The target is the sulfurtransferase TusD from Gammaproteobacteria.

Target sequence: MKLRYCLLVTGPAYGTQQASAAYQFALALLAAGHQLDSIFFYREGVLNGNQLSAPASDEFDLVRAWQRLAVDNQVALNVCVAAALRRGVIDGDEARNQGGEFANLQSGFALTGLGSLAEASLTCDRLVQF

Starting antibody Fv, with heavy (HC) and light (LC) chains each numbered sequentially: VH: QVQLQESGPGLVKPSETLSLTCTVSGFSVISYFLHWVRQAPGKGLEWLGVILDDIITYYNTPFTSRLTISVDTSKNQFSLKLSSVTAADTAVYYCARAEGRALDHWGQGTLVTVSS VL: EIVLTQSPDFQSVTPKEKVTITCRASQSVDYYLHWYQQKPDQSPKLLIKHASFLESGIPSRFSGSGSGTDFTLTINSLEAEDAATYYCQQTHSALRTFGQGTKLEIK

Predicted complex (target, then binder):
Amino acid sequence: MKLRYCLLVTGPAYGTQQASAAYQFALALLAAGHQLDSIFFYREGVLNGNQLSAPASDEFDLVRAWQRLAVDNQVALNVCVAAALRRGVIDGDEARNQGGEFANLQSGFALTGLGSLAEASLTCDRLVQF
Amino acid sequence: QVQLQESGPGLVKPSETLSLTCTVSGFSVISYFLHWVRQAPGKGLEWLGVILDDIITYYNTPFTSRLTISVDTSKNQFSLKLSSVTAADTAVYYCARAEGRALDHWGQGTLVTVSS
Amino acid sequence: EIVLTQSPDFQSVTPKEKVTITCRASQSVDYYLHWYQQKPDQSPKLLIKHASFLESGIPSRFSGSGSGTDFTLTINSLEAEDAATYYCQQTHSALRTFGQGTKLEIK
């Protein structure tokens, strides 16, 4: 039976297993023929969208892996705007508001409010938190 | 065994805040979507809103300015506060759990009357 | 807001008869439509989820069908304890809504 999934990721890209476990789960659910509507990055999870984060030389490049997964499977990568700004993850609009030119939000991610998470969570079949 | 139980004052004065608590057992209050639903005397069911942990809240449109739903993990409870009440808020208030999307377990309900 | 309209509002019924209750949505809710039974002075009880899936412990005389905008709850051989008010609910929208209810009474 095909189910619609949303994932909630609260751990950072590197230094823990939370986000990498979420990535492995996403690959598995897609391989099983389920639908992945969106991934929402909240709290420390917003750091998965920071293009300036670099993996250690022996770590998986998860920030770019998320981007690839989203392109290949048409998955929305939604980053909590309040949590992102609080942690220094900004898009082009926010960079200009601060008087700069450089945004660090990885291509393929979008800053999104908690309202969008609530809507997605209440209209999917399963919400899985990492 | 899954159980939910509403508690709180049965009488609230107009313009004051209605405050109710739902005590849950048989599951953790942060693991499921938890809802408030009310039913005015002789009327149908009205969905008020939902909470998951301290992460997700969503309120029915007429209540967005007056309703707060919150969780107390240490007591395994979640609560409802409805400000600026009128006689129109007189109802039986139910707490309920959703497994998936359907409300599979309900409390017994508590009548709250708004009267001078 | 998705409005659910039930028919009939009220029905006086005889035991052992087949009873049909309908729920019509103002827009498609796919199969995200649930049925609840509320006996007098009791809490609602989940009967059917996702249009047609009978909840554990519910008698097999209850069944549900439909998708999109038109849904039906059927009681194949009514029993006296089935006198209650029945509500449909959609969960296609984050903003959950209930139908106005259908009251069944024993004739």

All structures and binding outcomes described here are computed predictions, not measurements.

The first mutant is HC L52E + HC I56V. HC L52 only grazes target L127, while HC I56 rests against target L117 and A118. The result is a large predicted loss, and the starting design remains the running best. The mutant cannot be placed reliably on the target. A carboxylate beside a nonpolar surface is a plausible cause, although the two edits are not separated here.

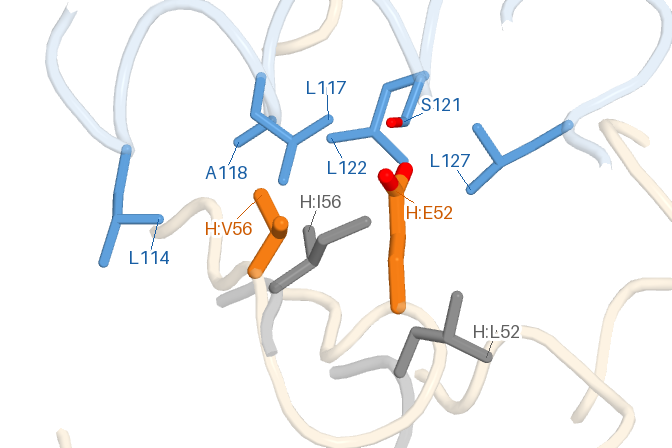
HC L52E + HC I56V laid onto the starting pose near target L117, A118 and L127, with old side chains gray, new ones orange and target residues blue. Here and below, any dashes link polar atoms that lie close in one sampled model; the text counts only contacts that most of the models share.

HC L52W + LC F53Y replaces the same leucine beside target L127, together with a phenylalanine that has no persistent target contact. The modelled interaction gets much stronger, and this mutant becomes the running best. HC W52 lies against target L8, L127 and Q129, and LC Y53 reaches target M1. Elsewhere, HC E99 gains a salt bridge to target R126, while LC Y32 loses its hydrogen bond to target D125. The broad indole probably covers the target's strands better than leucine does, though either edit may contribute.

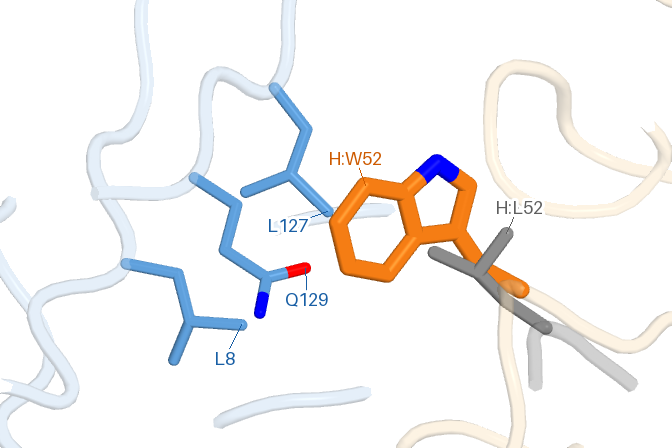
HC L52W with target L8, L127 and Q129.

HC V50K + HC Y58W alters two residues that touch target L122; the tyrosine also contacts and hydrogen-bonds to target E119. The calculation strongly disfavors the pair, and it is dropped. No dependable pose emerges. Lysine may bury a charge against the target leucine, or tryptophan may crowd its helix.

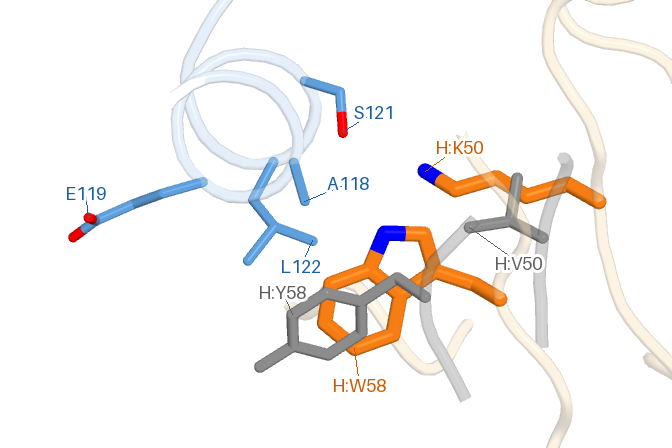
HC V50K + HC Y58W with target A118, E119, S121 and L122.

In HC W52M + LC S93D, the outgoing tryptophan spans target L8, L127 and Q129, and the serine brushes target T123. The combination is predicted to be damaging and is not kept. HC M52 retains only target L127, LC D93 stays marginal, and the salt bridge from HC E99 to target R126 disappears. A flexible methionine is probably a poor substitute for a flat ring, but the aspartate may share the blame.

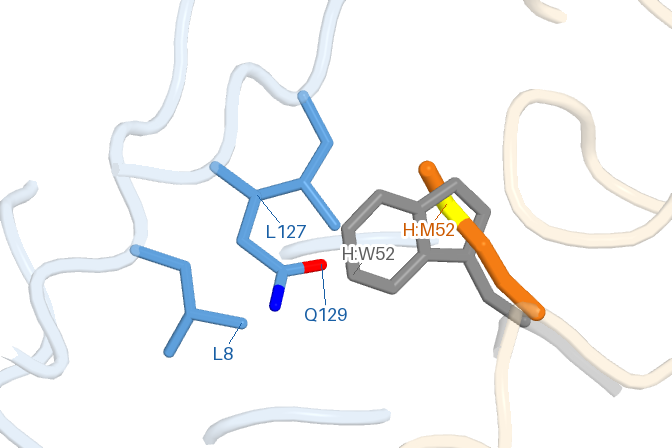
HC W52M with target L8, L127 and Q129.

LC Y31E changes a CDR-L1 tyrosine that makes no lasting contact with the target. It brings a predicted gain and joins the running best. The glutamate has no steady partner either, and HC E99 loses its salt bridge to target R126, so the contacts do not explain the result.

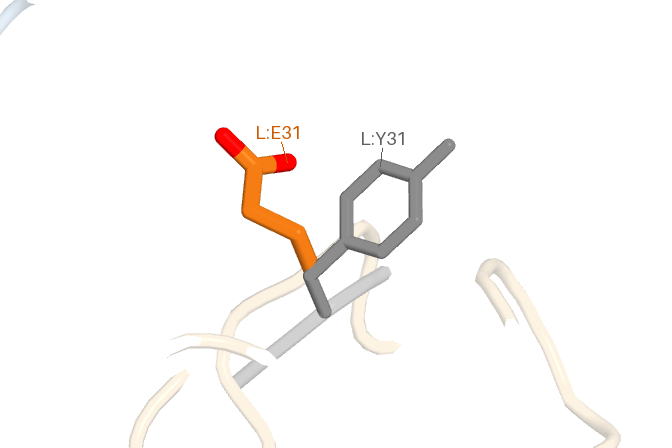
LC Y31E, with no target residue close enough to be drawn.

HC G100L adds a side chain in CDR-H3, where glycine scarcely reaches target D125 and R126. The edit is predicted to be advantageous and is carried forward. HC L100 settles against target L3 and R126. Hydrogen bonds also form from HC R101 to the backbone of target C124 and from LC H50 to target D125. Leucine likely fills empty space and may steady the loop for neighboring polar contacts.

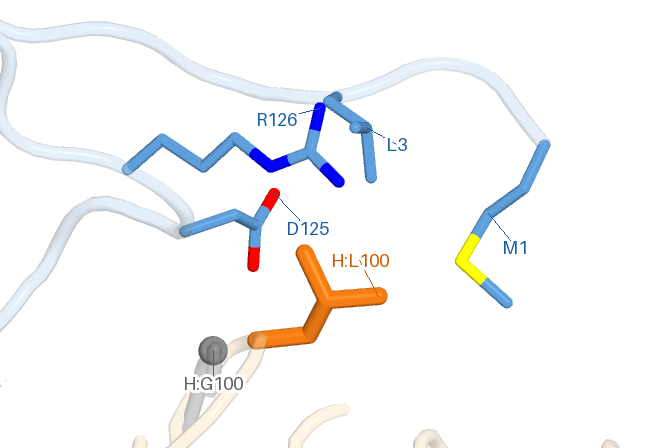
HC G100L with target M1, L3, D125 and R126.

HC L100W enlarges the residue now resting on target L3 and R126. The modelled interaction gets weaker, so leucine stays. Tryptophan touches target M1 and L3 but gives up R126, suggesting that the ring is too bulky to sit where leucine does.

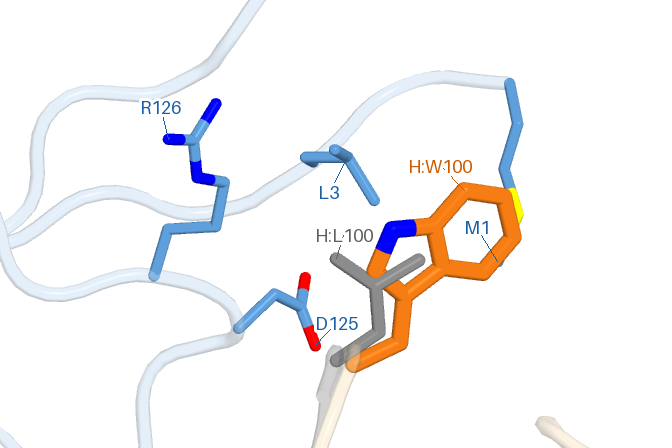
HC L100W with target M1, L3, D125 and R126.

HC Y58V removes the CDR-H2 ring that lies against target E119 and L122 and hydrogen-bonds to the glutamate. The edit is predicted to be tolerated, with no clear gain, and the running best is unchanged. Valine keeps only target L122, and LC H50 loses its contact with target M1. Nonpolar contact with the leucine may therefore matter more here than the hydrogen bond.

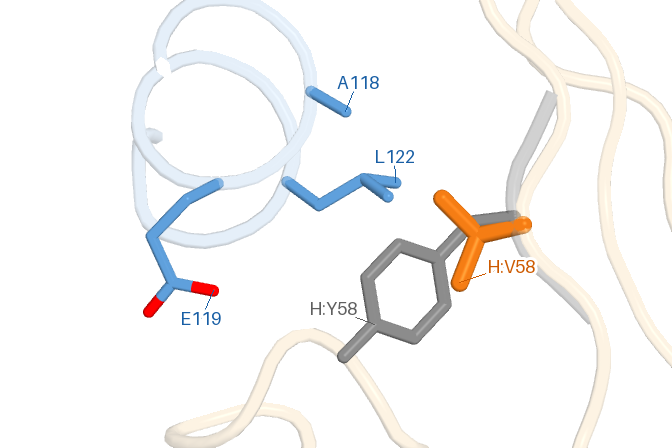
HC Y58V with target A118, E119 and L122.

HC W52S + LC H50F exchanges the indole covering target L8, L127 and Q129, along with a histidine that touches target M1 and hydrogen-bonds to target D125. A predicted loss follows, and neither edit is retained. HC S52 hardly reaches target L127. LC F50 keeps the contact with target M1 but cannot make the hydrogen bond, while HC L100 gains contact with target D125. The missing indole, the missing bond or both could be responsible.

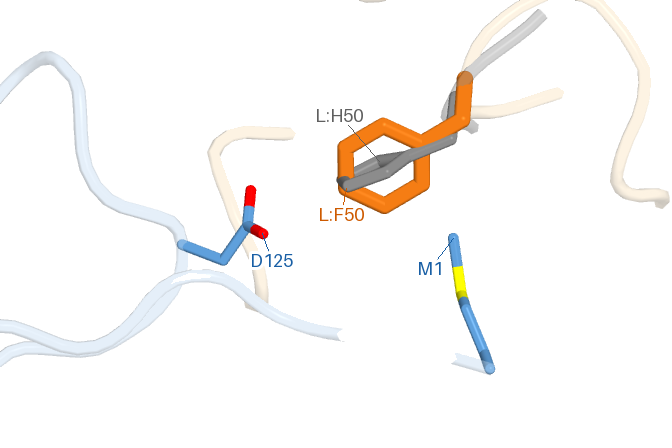
LC H50F with target M1 and D125.

HC W52Q + HC I55V again replaces the tryptophan on target L8, L127 and Q129, and shortens an isoleucine that leans on target Y42. This mutant is disfavored by the calculation and set aside. HC V55 still meets target Y42, whereas HC Q52 only skims target L127. Lost aromatic packing is thus the likelier cause, though the pairing leaves that unproven.

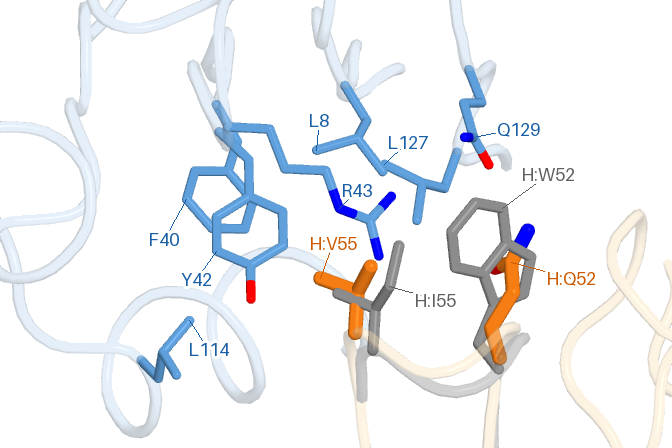
HC W52Q + HC I55V with target residues including L8, Y42, L127 and Q129.

HC I56V + LC R96K makes two conservative changes. The isoleucine contacts target L117 and A118, and the arginine lies along target L122 and hydrogen-bonds to its backbone. Predicted binding is about the same, and the running best stands. HC V56 keeps both partners and LC K96 keeps the backbone bond, which probably explains the tolerance. Packing is lost between LC position 96 and target L122 and between HC Y58 and target E119, as is the bond from LC H50 to target D125. This tolerance of valine also points to HC L52E as the main problem in the first mutant.

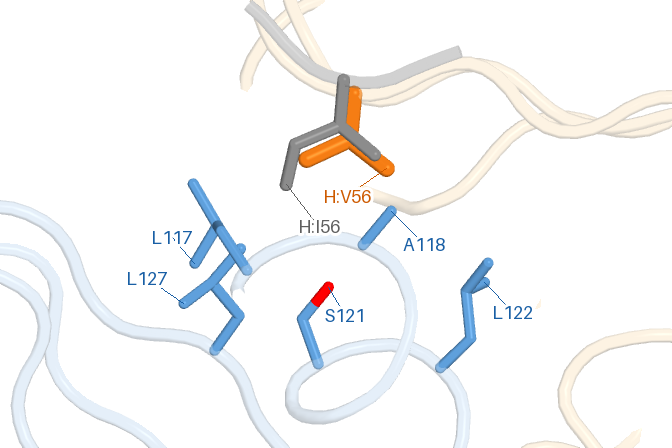
HC I56V with target L117, A118, S121, L122 and L127.

HC T57E puts a charge in place of a threonine that lightly touches target A118. There is no clear predicted gain or loss, and the edit is not adopted. Glutamate remains just as peripheral, so this side chain seems to contribute little to the interface.

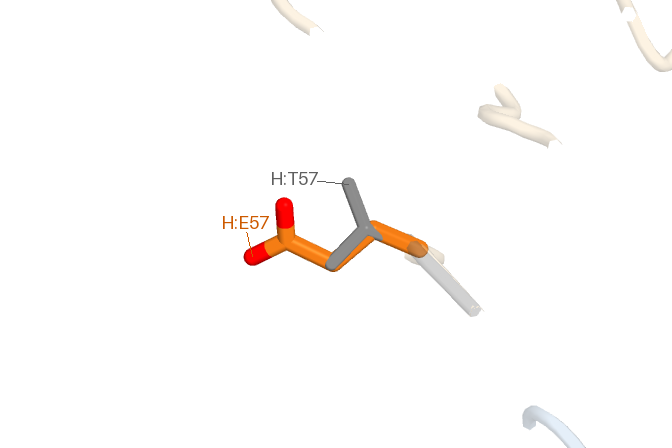
HC T57E, with no target residue near enough to be shown.

HC W52Y offers a smaller aromatic ring where tryptophan meets target L8, L127 and Q129. The modelled interaction holds roughly level, and tryptophan is retained. Tyrosine keeps only target L127. Since methionine keeps that contact too, but in a disfavored pair, an aromatic face on this leucine may matter more than reaching the other two residues.

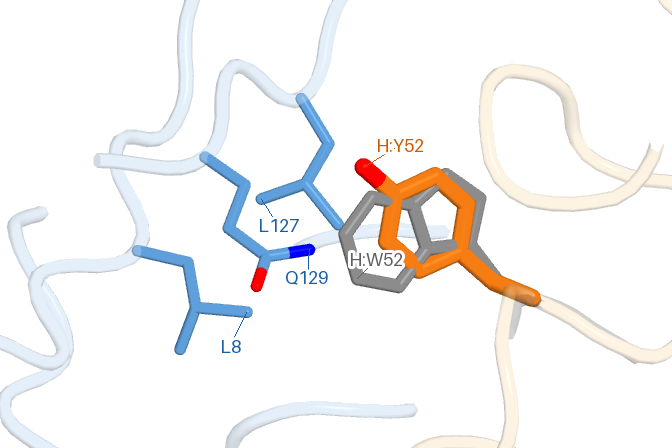
HC W52Y with target L8, L127 and Q129.

HC I55L shifts the branch point of the side chain resting on target Y42. The calculation neither favors nor disfavors it, and isoleucine remains. Leucine touches target Y42, L114 and L117, but HC D54 loses its salt bridge to target R43, so the two changes may offset each other.

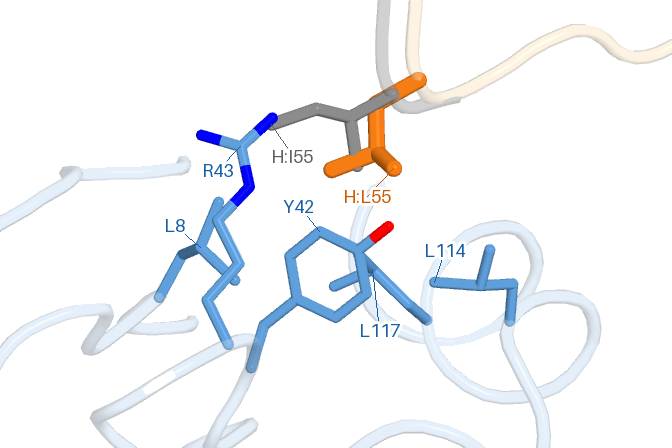
HC I55L with target L8, Y42, R43, L114 and L117.

The best design overall is HC L52W + HC G100L + LC Y31E + LC F53Y, with a confidently modelled interface and a large predicted gain over the start.

Final sequences: VH: QVQLQESGPGLVKPSETLSLTCTVSGFSVISYFLHWVRQAPGKGLEWLGVIWDDIITYYNTPFTSRLTISVDTSKNQFSLKLSSVTAADTAVYYCARAELRALDHWGQGTLVTVSS VL: EIVLTQSPDFQSVTPKEKVTITCRASQSVDEYLHWYQQKPDQSPKLLIKHASYLESGIPSRFSGSGSGTDFTLTINSLEAEDAATYYCQQTHSALRTFGQGTKLEIK

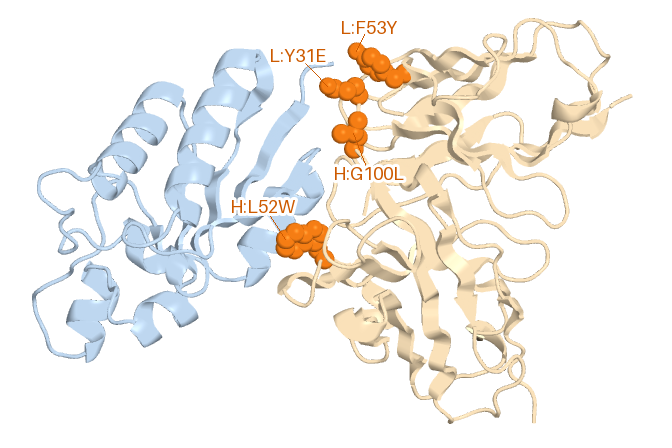
The final complex, with the target pale blue, the binder pale orange and the side chains that differ from the start as orange spheres.

Against TusD, the predictions favor nonpolar side chains sized to fit the target's strands. HC position 52 does best with an aromatic ring, tryptophan or tyrosine, on target L127. HC position 100 does better with leucine, against target L3 and R126, than with glycine or tryptophan. On the target helix, L122 is surrounded by HC F33, V50 and Y58 and by LC A94 and R96. Branched aliphatic residues suit HC positions 55 and 56, beside target Y42 and L117, and the calculation tolerates valine at HC 58 and lysine at LC 96.

Polar contacts complete the modelled interface, including salt bridges from HC D54 to target R43 and from HC R101 to target D125, though no edit tests them directly. LC E31 is favored for no evident structural reason, and the contribution of LC Y53 on target M1 is not isolated. The predictions argue against excess bulk at HC 100 and, on the evidence of paired edits, against nonaromatic residues at HC 52 and especially against charge at HC 50 or 52, next to target L122 and L127.